What a Nanobody Needs to Bind a Rhizobium Helix-Turn-Helix Domain

A glycine, just past a pair of leucines at the end of a helix, marked the site on this target, an antitoxin Xre-like helix-turn-helix domain-containing protein from Rhizobium. The binder was a nanobody, numbered here sequentially along its chain. All structures and outcomes came from computer prediction, with no experimental check.

Target: MDPIPSIVLKIAREFLGLSQDQIAILLGIARSTVQRIERGDDVAEPYVSVVRRFYEDQGIQFLTPADGEGWGLRNTNLVSGRTALNTLANIPRSKRAKPLPTDQS

Starting nanobody: QVQLVESGGGLVQAGGSLRLSCTASGRTSDIVSMAWFRQAPGKEREFLATVNLVADSTYYMDSVKGRFTISRDKGKNTVYLQMDSLKPEDTAVYYCTAFRLGRRSVLYWGQGTQVTVSS

Co-folded model of the target and the binder:
Amino acid sequence: MDPIPSIVLKIAREFLGLSQDQIAILLGIARSTVQRIERGDDVAEPYVSVVRRFYEDQGIQFLTPADGEGWGLRNTNLVSGRTALNTLANIPRSKRAKPLPTDQS
Amino acid sequence: QVQLVESGGGLVQAGGSLRLSCTASGRTSDIVSMAWFRQAPGKEREFLATVNLVADSTYYMDSVKGRFTISRDKGKNTVYLQMDSLKPEDTAVYYCTAFRLGRRSVLYWGQGTQVTVSS
Repeated sequence: MDPIPSIVLKIAREFLGLSQDQIAILLGIARSTVQRIERGDDVAEPYVSVVRRFYEDQGIQFLTPADGEGWGLRNTNLVSGRTALNTLANIPRSKRAKPLPTDQS
Repeated sequence: QVQLVESGGGLVQAGGSLRLSCTASGRTSDIVSMAWFRQAPGKEREFLATVNLVADSTYYMDSVKGRFTISRDKGKNTVYLQMDSLKPEDTAVYYCTAFRLGRRSVLYWGQGTQVTVSS
């Protein structure tokens, strides 16, 4: 099957509001591997499959080319989209962490 | 439902070593990664290391790379954190996590185990 373009995978992550470090931490994948996937570098299939499945489980629907249209995607998180991301948004990151809207004061 | 049990914490002198373990039980078939975090008194929790259970890849925070090693035992849904060259600043509660993929992916946390490194 045609592989999902690297830019579409990058957009999926950004559409979910996730950093590359968050993906790396959650999936147990080196940050450099996430970067290589998003650049379109050759990366072993288990890594690409895990990332794609993660996005699909979070509500991303990939749309394959059809009827003269190219690749697309849809974020199917509806009503409480924030609910699907709550656990992920609370992952602490020492280097890139901006405080979530919590005890800032 | 996934339950995580950490063990192996304790008191150790600076320069020493400690090996933490964490065993996952319950609905473990869709766990894709397990990780270690720690929280020192008065500080935010910080990520240390993670391992992907499908691809066996690992990722470390720079500050512990070379001193800490994450590994796993496939037969027991168990991950380990080998901590070498321990320093007093490594004193913290150490937490294990497991990330389960699914329709609503969930990050599970253990109760934590205390590690105290004396001067």

Each round mutated the baseline, meaning the best design up to then.

Round 1. Arg104→Tyr replaced a CDR3 residue that had no steady contact with the target. The variant was inferior by the score and had no reliable pose. The contacts did not explain why.

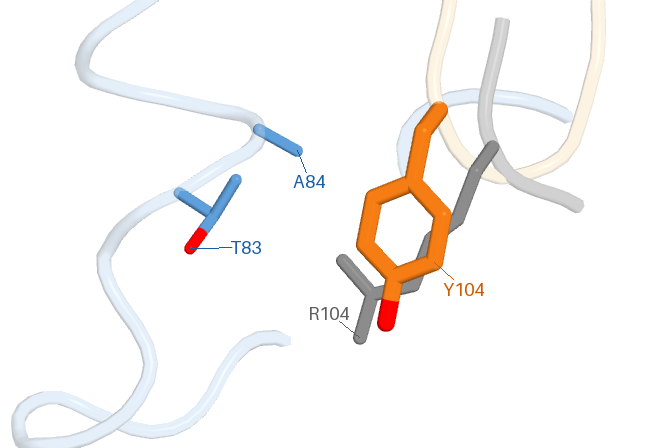
Arg104→Tyr with target Thr83 and Ala84, showing the old side chain in gray, the new in orange and the target's residues in blue. Each close-up shows one of several predicted models, with close polar atoms joined by dashes; the text counts only contacts that most of the models share.

Round 2. Tyr59→Val in CDR2 came with Leu101→Phe in CDR3. Tyr59 had hydrogen-bonded to target Asp21 and lain against Ala24, Ile29, Ala30 and Arg31; Leu101 had touched target Arg53 and Phe54. The pair was a predicted gain and became the baseline. Val59 met target Ala24, Gly28, Ile29 and Lys95, while Phe101 added Leu27 and Val50 to leucine's contacts. Broader nonpolar packing perhaps outweighed losing both the Asp21 bond and a salt bridge from binder Asp30 to target Arg53, though neither mutation was tested alone.

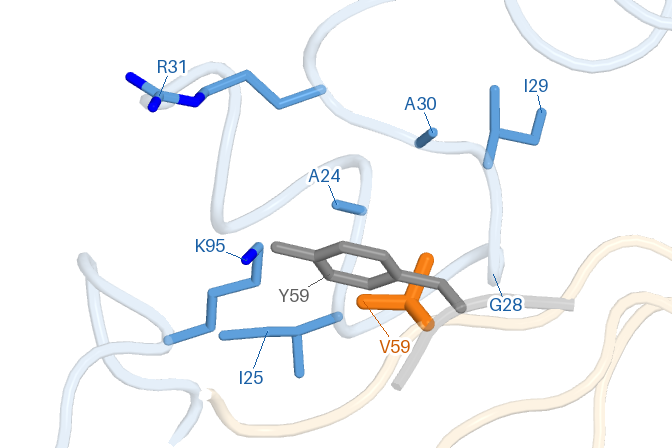
Tyr59→Val with target Ala24, Gly28, Ile29 and Lys95.

Round 3. Ser33→Arg in CDR1 accompanied Phe101→Pro. Ser33 had hydrogen-bonded to the backbone of target Leu26 and touched Leu27; Phe101 had covered target Leu27, Val50, Arg53 and Phe54. The calculation strongly disfavored the pair, and the pose was uncertain. Arginine may have crowded a close backbone contact, or proline may have distorted CDR3.

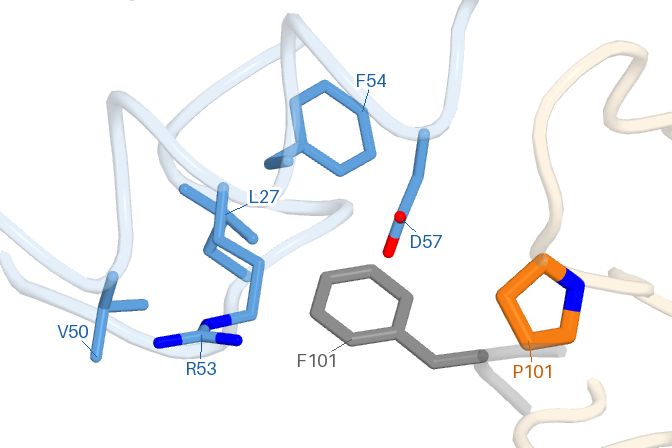
Phe101→Pro with target Leu27, Val50, Arg53 and Phe54.

Round 4. Phe99→Gly and Phe101→Ala removed two CDR3 rings, which together had covered target Leu26, Leu27, Val50, Arg53, Phe54 and Leu88. A large predicted loss followed, with no dependable pose. Such small residues probably left this mostly hydrophobic patch uncovered.

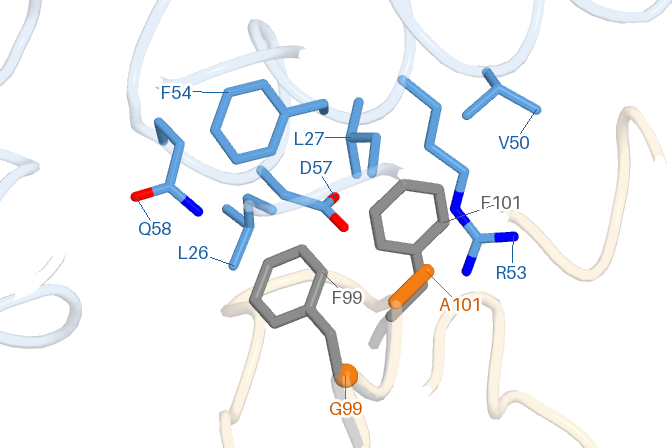
Phe99→Gly and Phe101→Ala on the baseline's pose, with target Leu26, Leu27 and Phe54.

Round 5. Gly102→Ser and Ser105→Asp both lay in CDR3, where Gly102 had grazed target Arg53 and Asp57, and Ser105 had hydrogen-bonded to Asp57. The pair was expected to hurt. No convincing pose emerged; repulsion between the new aspartate and target Asp57 was one possible cause.

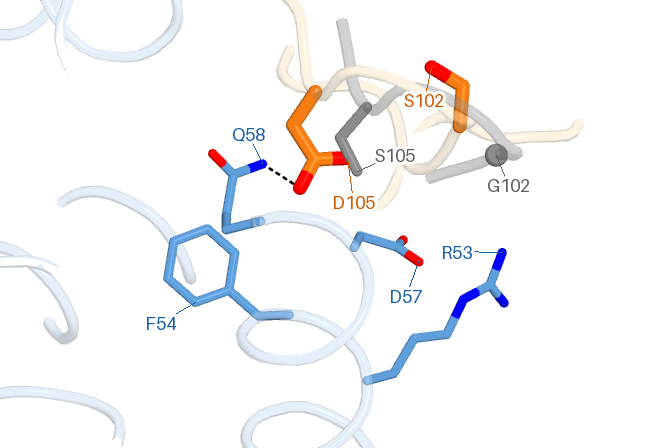
Gly102→Ser and Ser105→Asp with target Arg53, Asp57 and Gln58.

Round 6. Ser105→Thr altered the same partner of target Asp57, and Leu107→Lys replaced a CDR3 residue resting on target Ile91. This was predicted to impair binding severely, and the model could not place the nanobody reliably. Threonine kept a hydroxyl, so a charge beside the nonpolar isoleucine seemed the likelier, though unproven, cause.

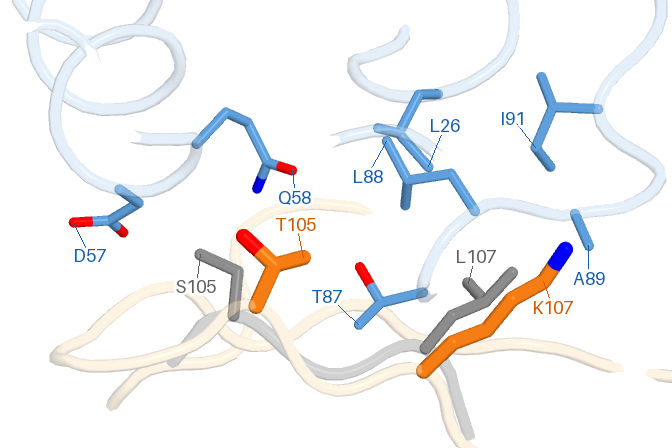
Ser105→Thr and Leu107→Lys on the baseline's pose, with target Asp57 and Ile91.

Round 7. Phe99→Glu changed only the ring lying against target Leu26, Leu27, Phe54 and Leu88. By the score it was far inferior, and its pose was unresolved. Burying a carboxylate among hydrocarbon side chains costs hydration energy, which probably compounded the loss of the ring.

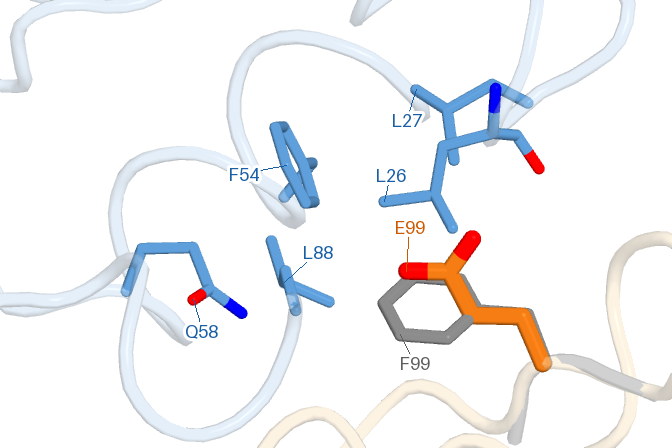
Phe99→Glu on the baseline's pose, with target Leu26, Leu27, Phe54 and Leu88.

Round 8. Val32→Thr swapped a methyl for a hydroxyl in CDR1, where valine had only brushed target Leu27 and Val50. The result was a large predicted loss, without a trustworthy pose. Such light contacts could not explain it; valine may have supported the nanobody's own loops.

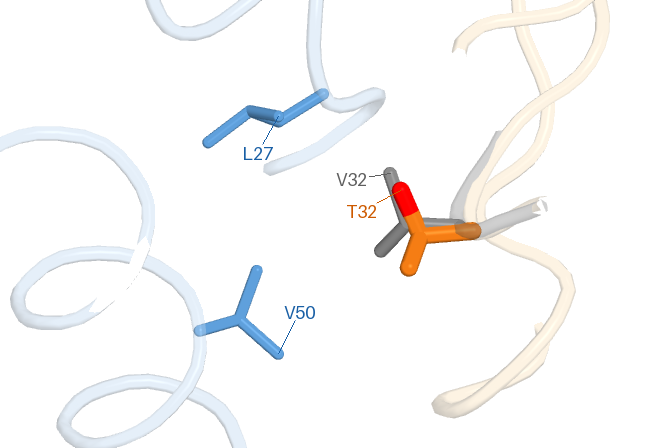
Val32→Thr on the baseline's pose, with target Leu27 and Val50.

Round 9. Phe101→Ala removed the ring over target Leu27, Val50, Arg53 and Phe54, while Leu107→Arg changed the neighbor of target Ile91. The pair was expected to hurt greatly and left the pose in doubt. Two hydrophobic contacts were presumably sacrificed, their shares inseparable.

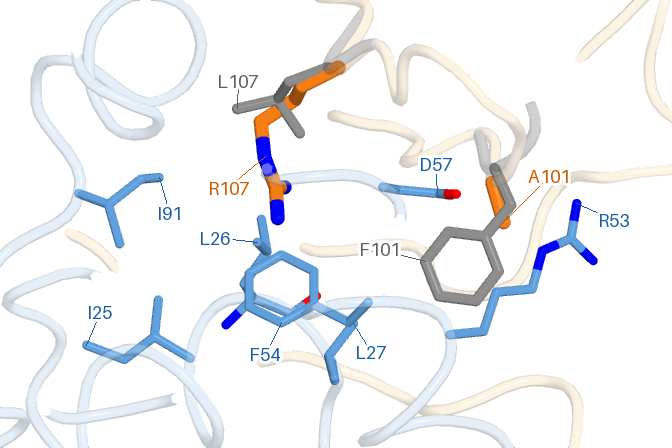
Phe101→Ala and Leu107→Arg on the baseline's pose, with target Leu27, Phe54 and Ile91.

Round 10. Phe99→Tyr added a hydroxyl to the ring touching target Leu26, Leu27, Phe54 and Leu88. It was predicted to improve binding greatly and became the baseline. Tyr99 gave up Leu88, kept the other three contacts, and hydrogen-bonded to target Asp57 and Gln58. Unlike glutamate, tyrosine apparently suited both the hydrophobic patch and its polar rim.

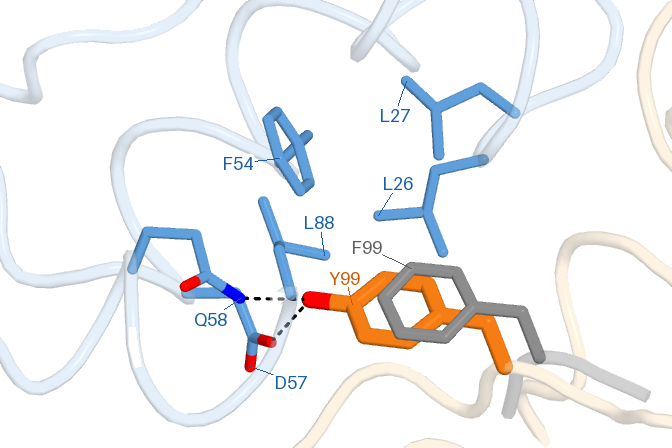
Phe99→Tyr with target Leu26, Leu27, Phe54, Asp57 and Gln58.

Round 11. Gly102→Tyr put a ring on a residue whose backbone now hydrogen-bonded to target Asp57. The score was essentially unchanged, so glycine stayed. Tyr102 only skimmed Asp57, while binder Met61 and Leu107 gained contacts with target Ala97 and Ile91, respectively. These may have offset the lost bond.

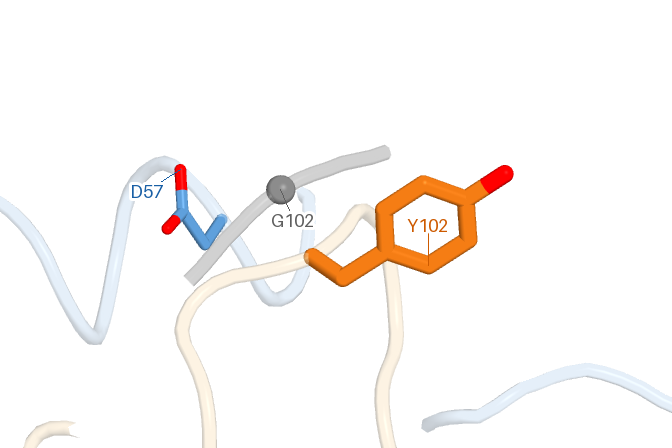
Gly102→Tyr with target Asp57.

Round 12. Tyr99→Asp came with Gly102→Asp. Both old residues had hydrogen-bonded to target Asp57, and Tyr99 had also engaged Gln58, Leu26, Leu27 and Phe54. The pair was heavily disfavored by the calculation, which found no secure pose. Losing the ring and placing two acids near Asp57 probably both contributed.

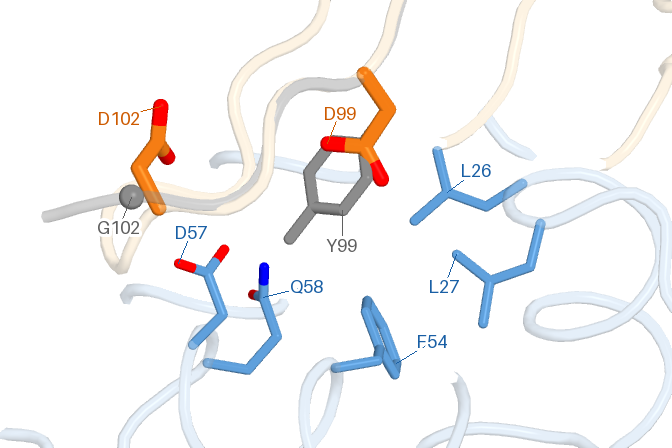
Tyr99→Asp and Gly102→Asp on the baseline's pose, with target Phe54, Asp57 and Gln58.

Round 13. Tyr99→Ala removed that same ring and its hydrogen bonds, and Ser105→Gly trimmed a residue now only lightly touching target Asp57 and Thr87. The variant proved far inferior by the score and lacked a credible pose. Losing tyrosine probably mattered more, since every variant without a ring at position 99 fared badly.

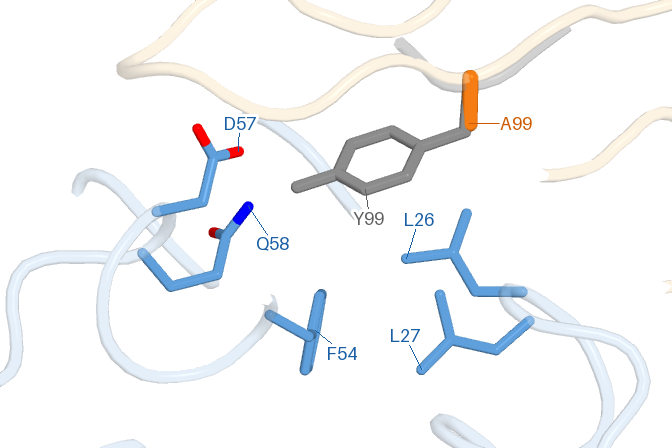
Tyr99→Ala on the baseline's pose, with target Leu26, Leu27, Phe54 and Gln58.

Round 14. Asn52→Ser in CDR2 was paired with Arg104→Tyr. Asn52 had hydrogen-bonded to the backbone of target Leu27 and touched Gly28; Arg104 had begun without a steady partner and still had none. The calculation favored the pair, making it the baseline. Ser52 kept only the Gly28 contact. Tyr104 formed a backbone-to-backbone hydrogen bond with target Asp57, lay against Gln58 and Gly59, and hydrogen-bonded to Thr76. Binder Val54 and Ala55 reached target Pro46, while binder Ser57 left target Tyr47, and Phe101 left target Phe54 and Asp57. Tyr104's contacts plausibly helped, but the same mutation was disfavored in round 1, so any benefit seemed to depend on Ser52 or the intervening changes.

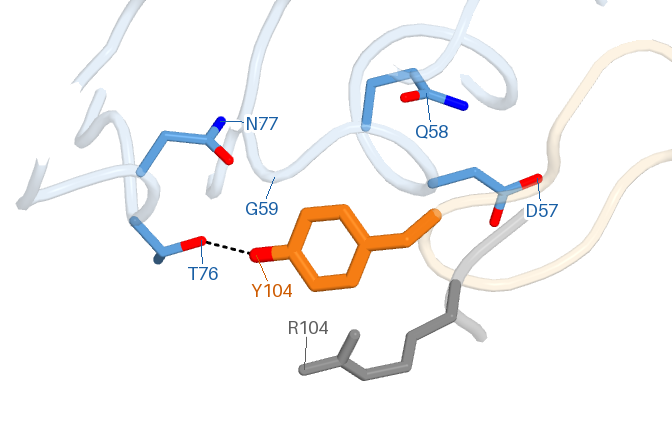
Arg104→Tyr with target Asp57, Gln58, Gly59 and Thr76.

Round 15. Ala55→Gly removed a CDR2 methyl resting on target Pro46 and Tyr47. It was predicted to impair binding. Gly55 hardly reached Tyr47, although binder Met61 and Asp62 gained contacts with target Lys95 and Arg96, respectively. Lost packing or a looser loop may have outweighed those additions.

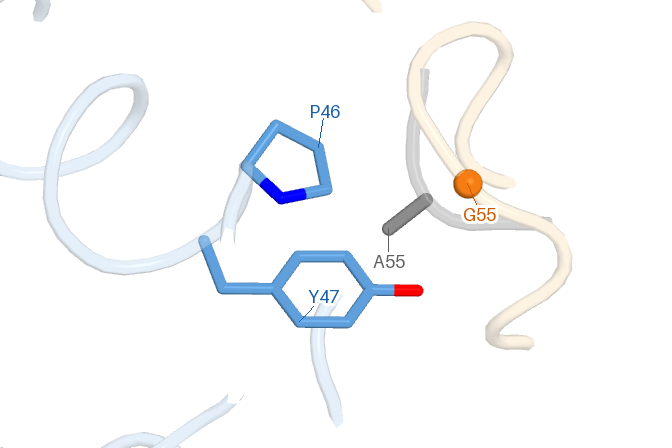
Ala55→Gly with target Pro46 and Tyr47.

Round 16. Ser52→Arg and Ser57→Asp altered two CDR2 residues at target Gly28, the first lying against it and the second hydrogen-bonding to its backbone. The predicted loss was large, and no firm pose remained. This close approach probably left little room for bulk or charge.

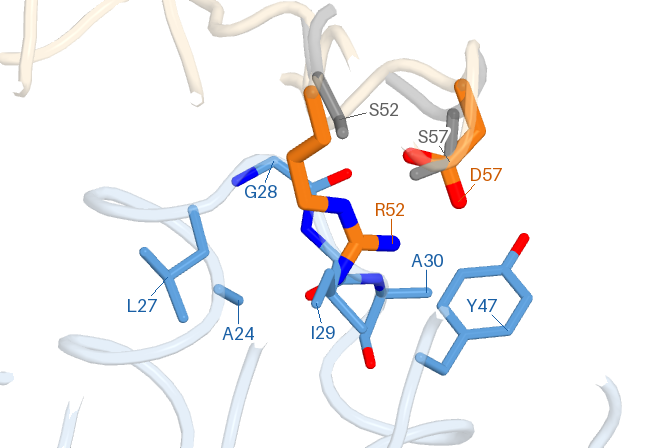
Ser52→Arg and Ser57→Asp on the baseline's pose, with target Leu27, Gly28 and Ile29.

The best design came from round 14 and carried Asn52→Ser, Tyr59→Val, Phe99→Tyr, Leu101→Phe and Arg104→Tyr. It was far superior to the start by the score, with a confidently predicted interface.

Final nanobody: QVQLVESGGGLVQAGGSLRLSCTASGRTSDIVSMAWFRQAPGKEREFLATVSLVADSTVYMDSVKGRFTISRDKGKNTVYLQMDSLKPEDTAVYYCTAYRFGRYSVLYWGQGTQVTVSS

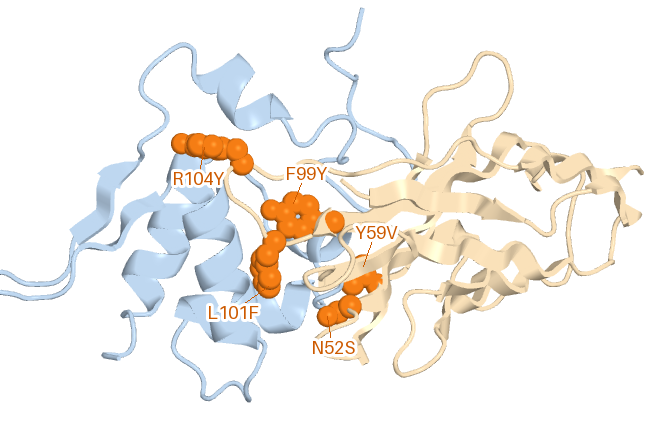
The final complex, with the target pale blue, the binder pale orange and side chains differing from the start as orange spheres.

The predictions favored, most clearly, a tyrosine at binder position 99, covering target Leu26, Leu27 and Phe54 while hydrogen-bonding to Gln58. With less certainty, because the mutations were paired, they favored Phe101 over target Val50 and Arg53, Leu107 against Ile91, and Tyr104 along Gln58 and Gly59.

Around target Ile25 through Gly28, the favored design used small polar binder residues, with Ser33, Thr50 and Ser57 bonding to the target backbone and Ser52 fitting closely. Compact nonpolar residues suited binder positions 32, 55 and 59. The predictions argued against losing either ring at 99 or 101, introducing acids near target Asp57, placing charge beside target Ile91, and crowding the backbone around target Gly28.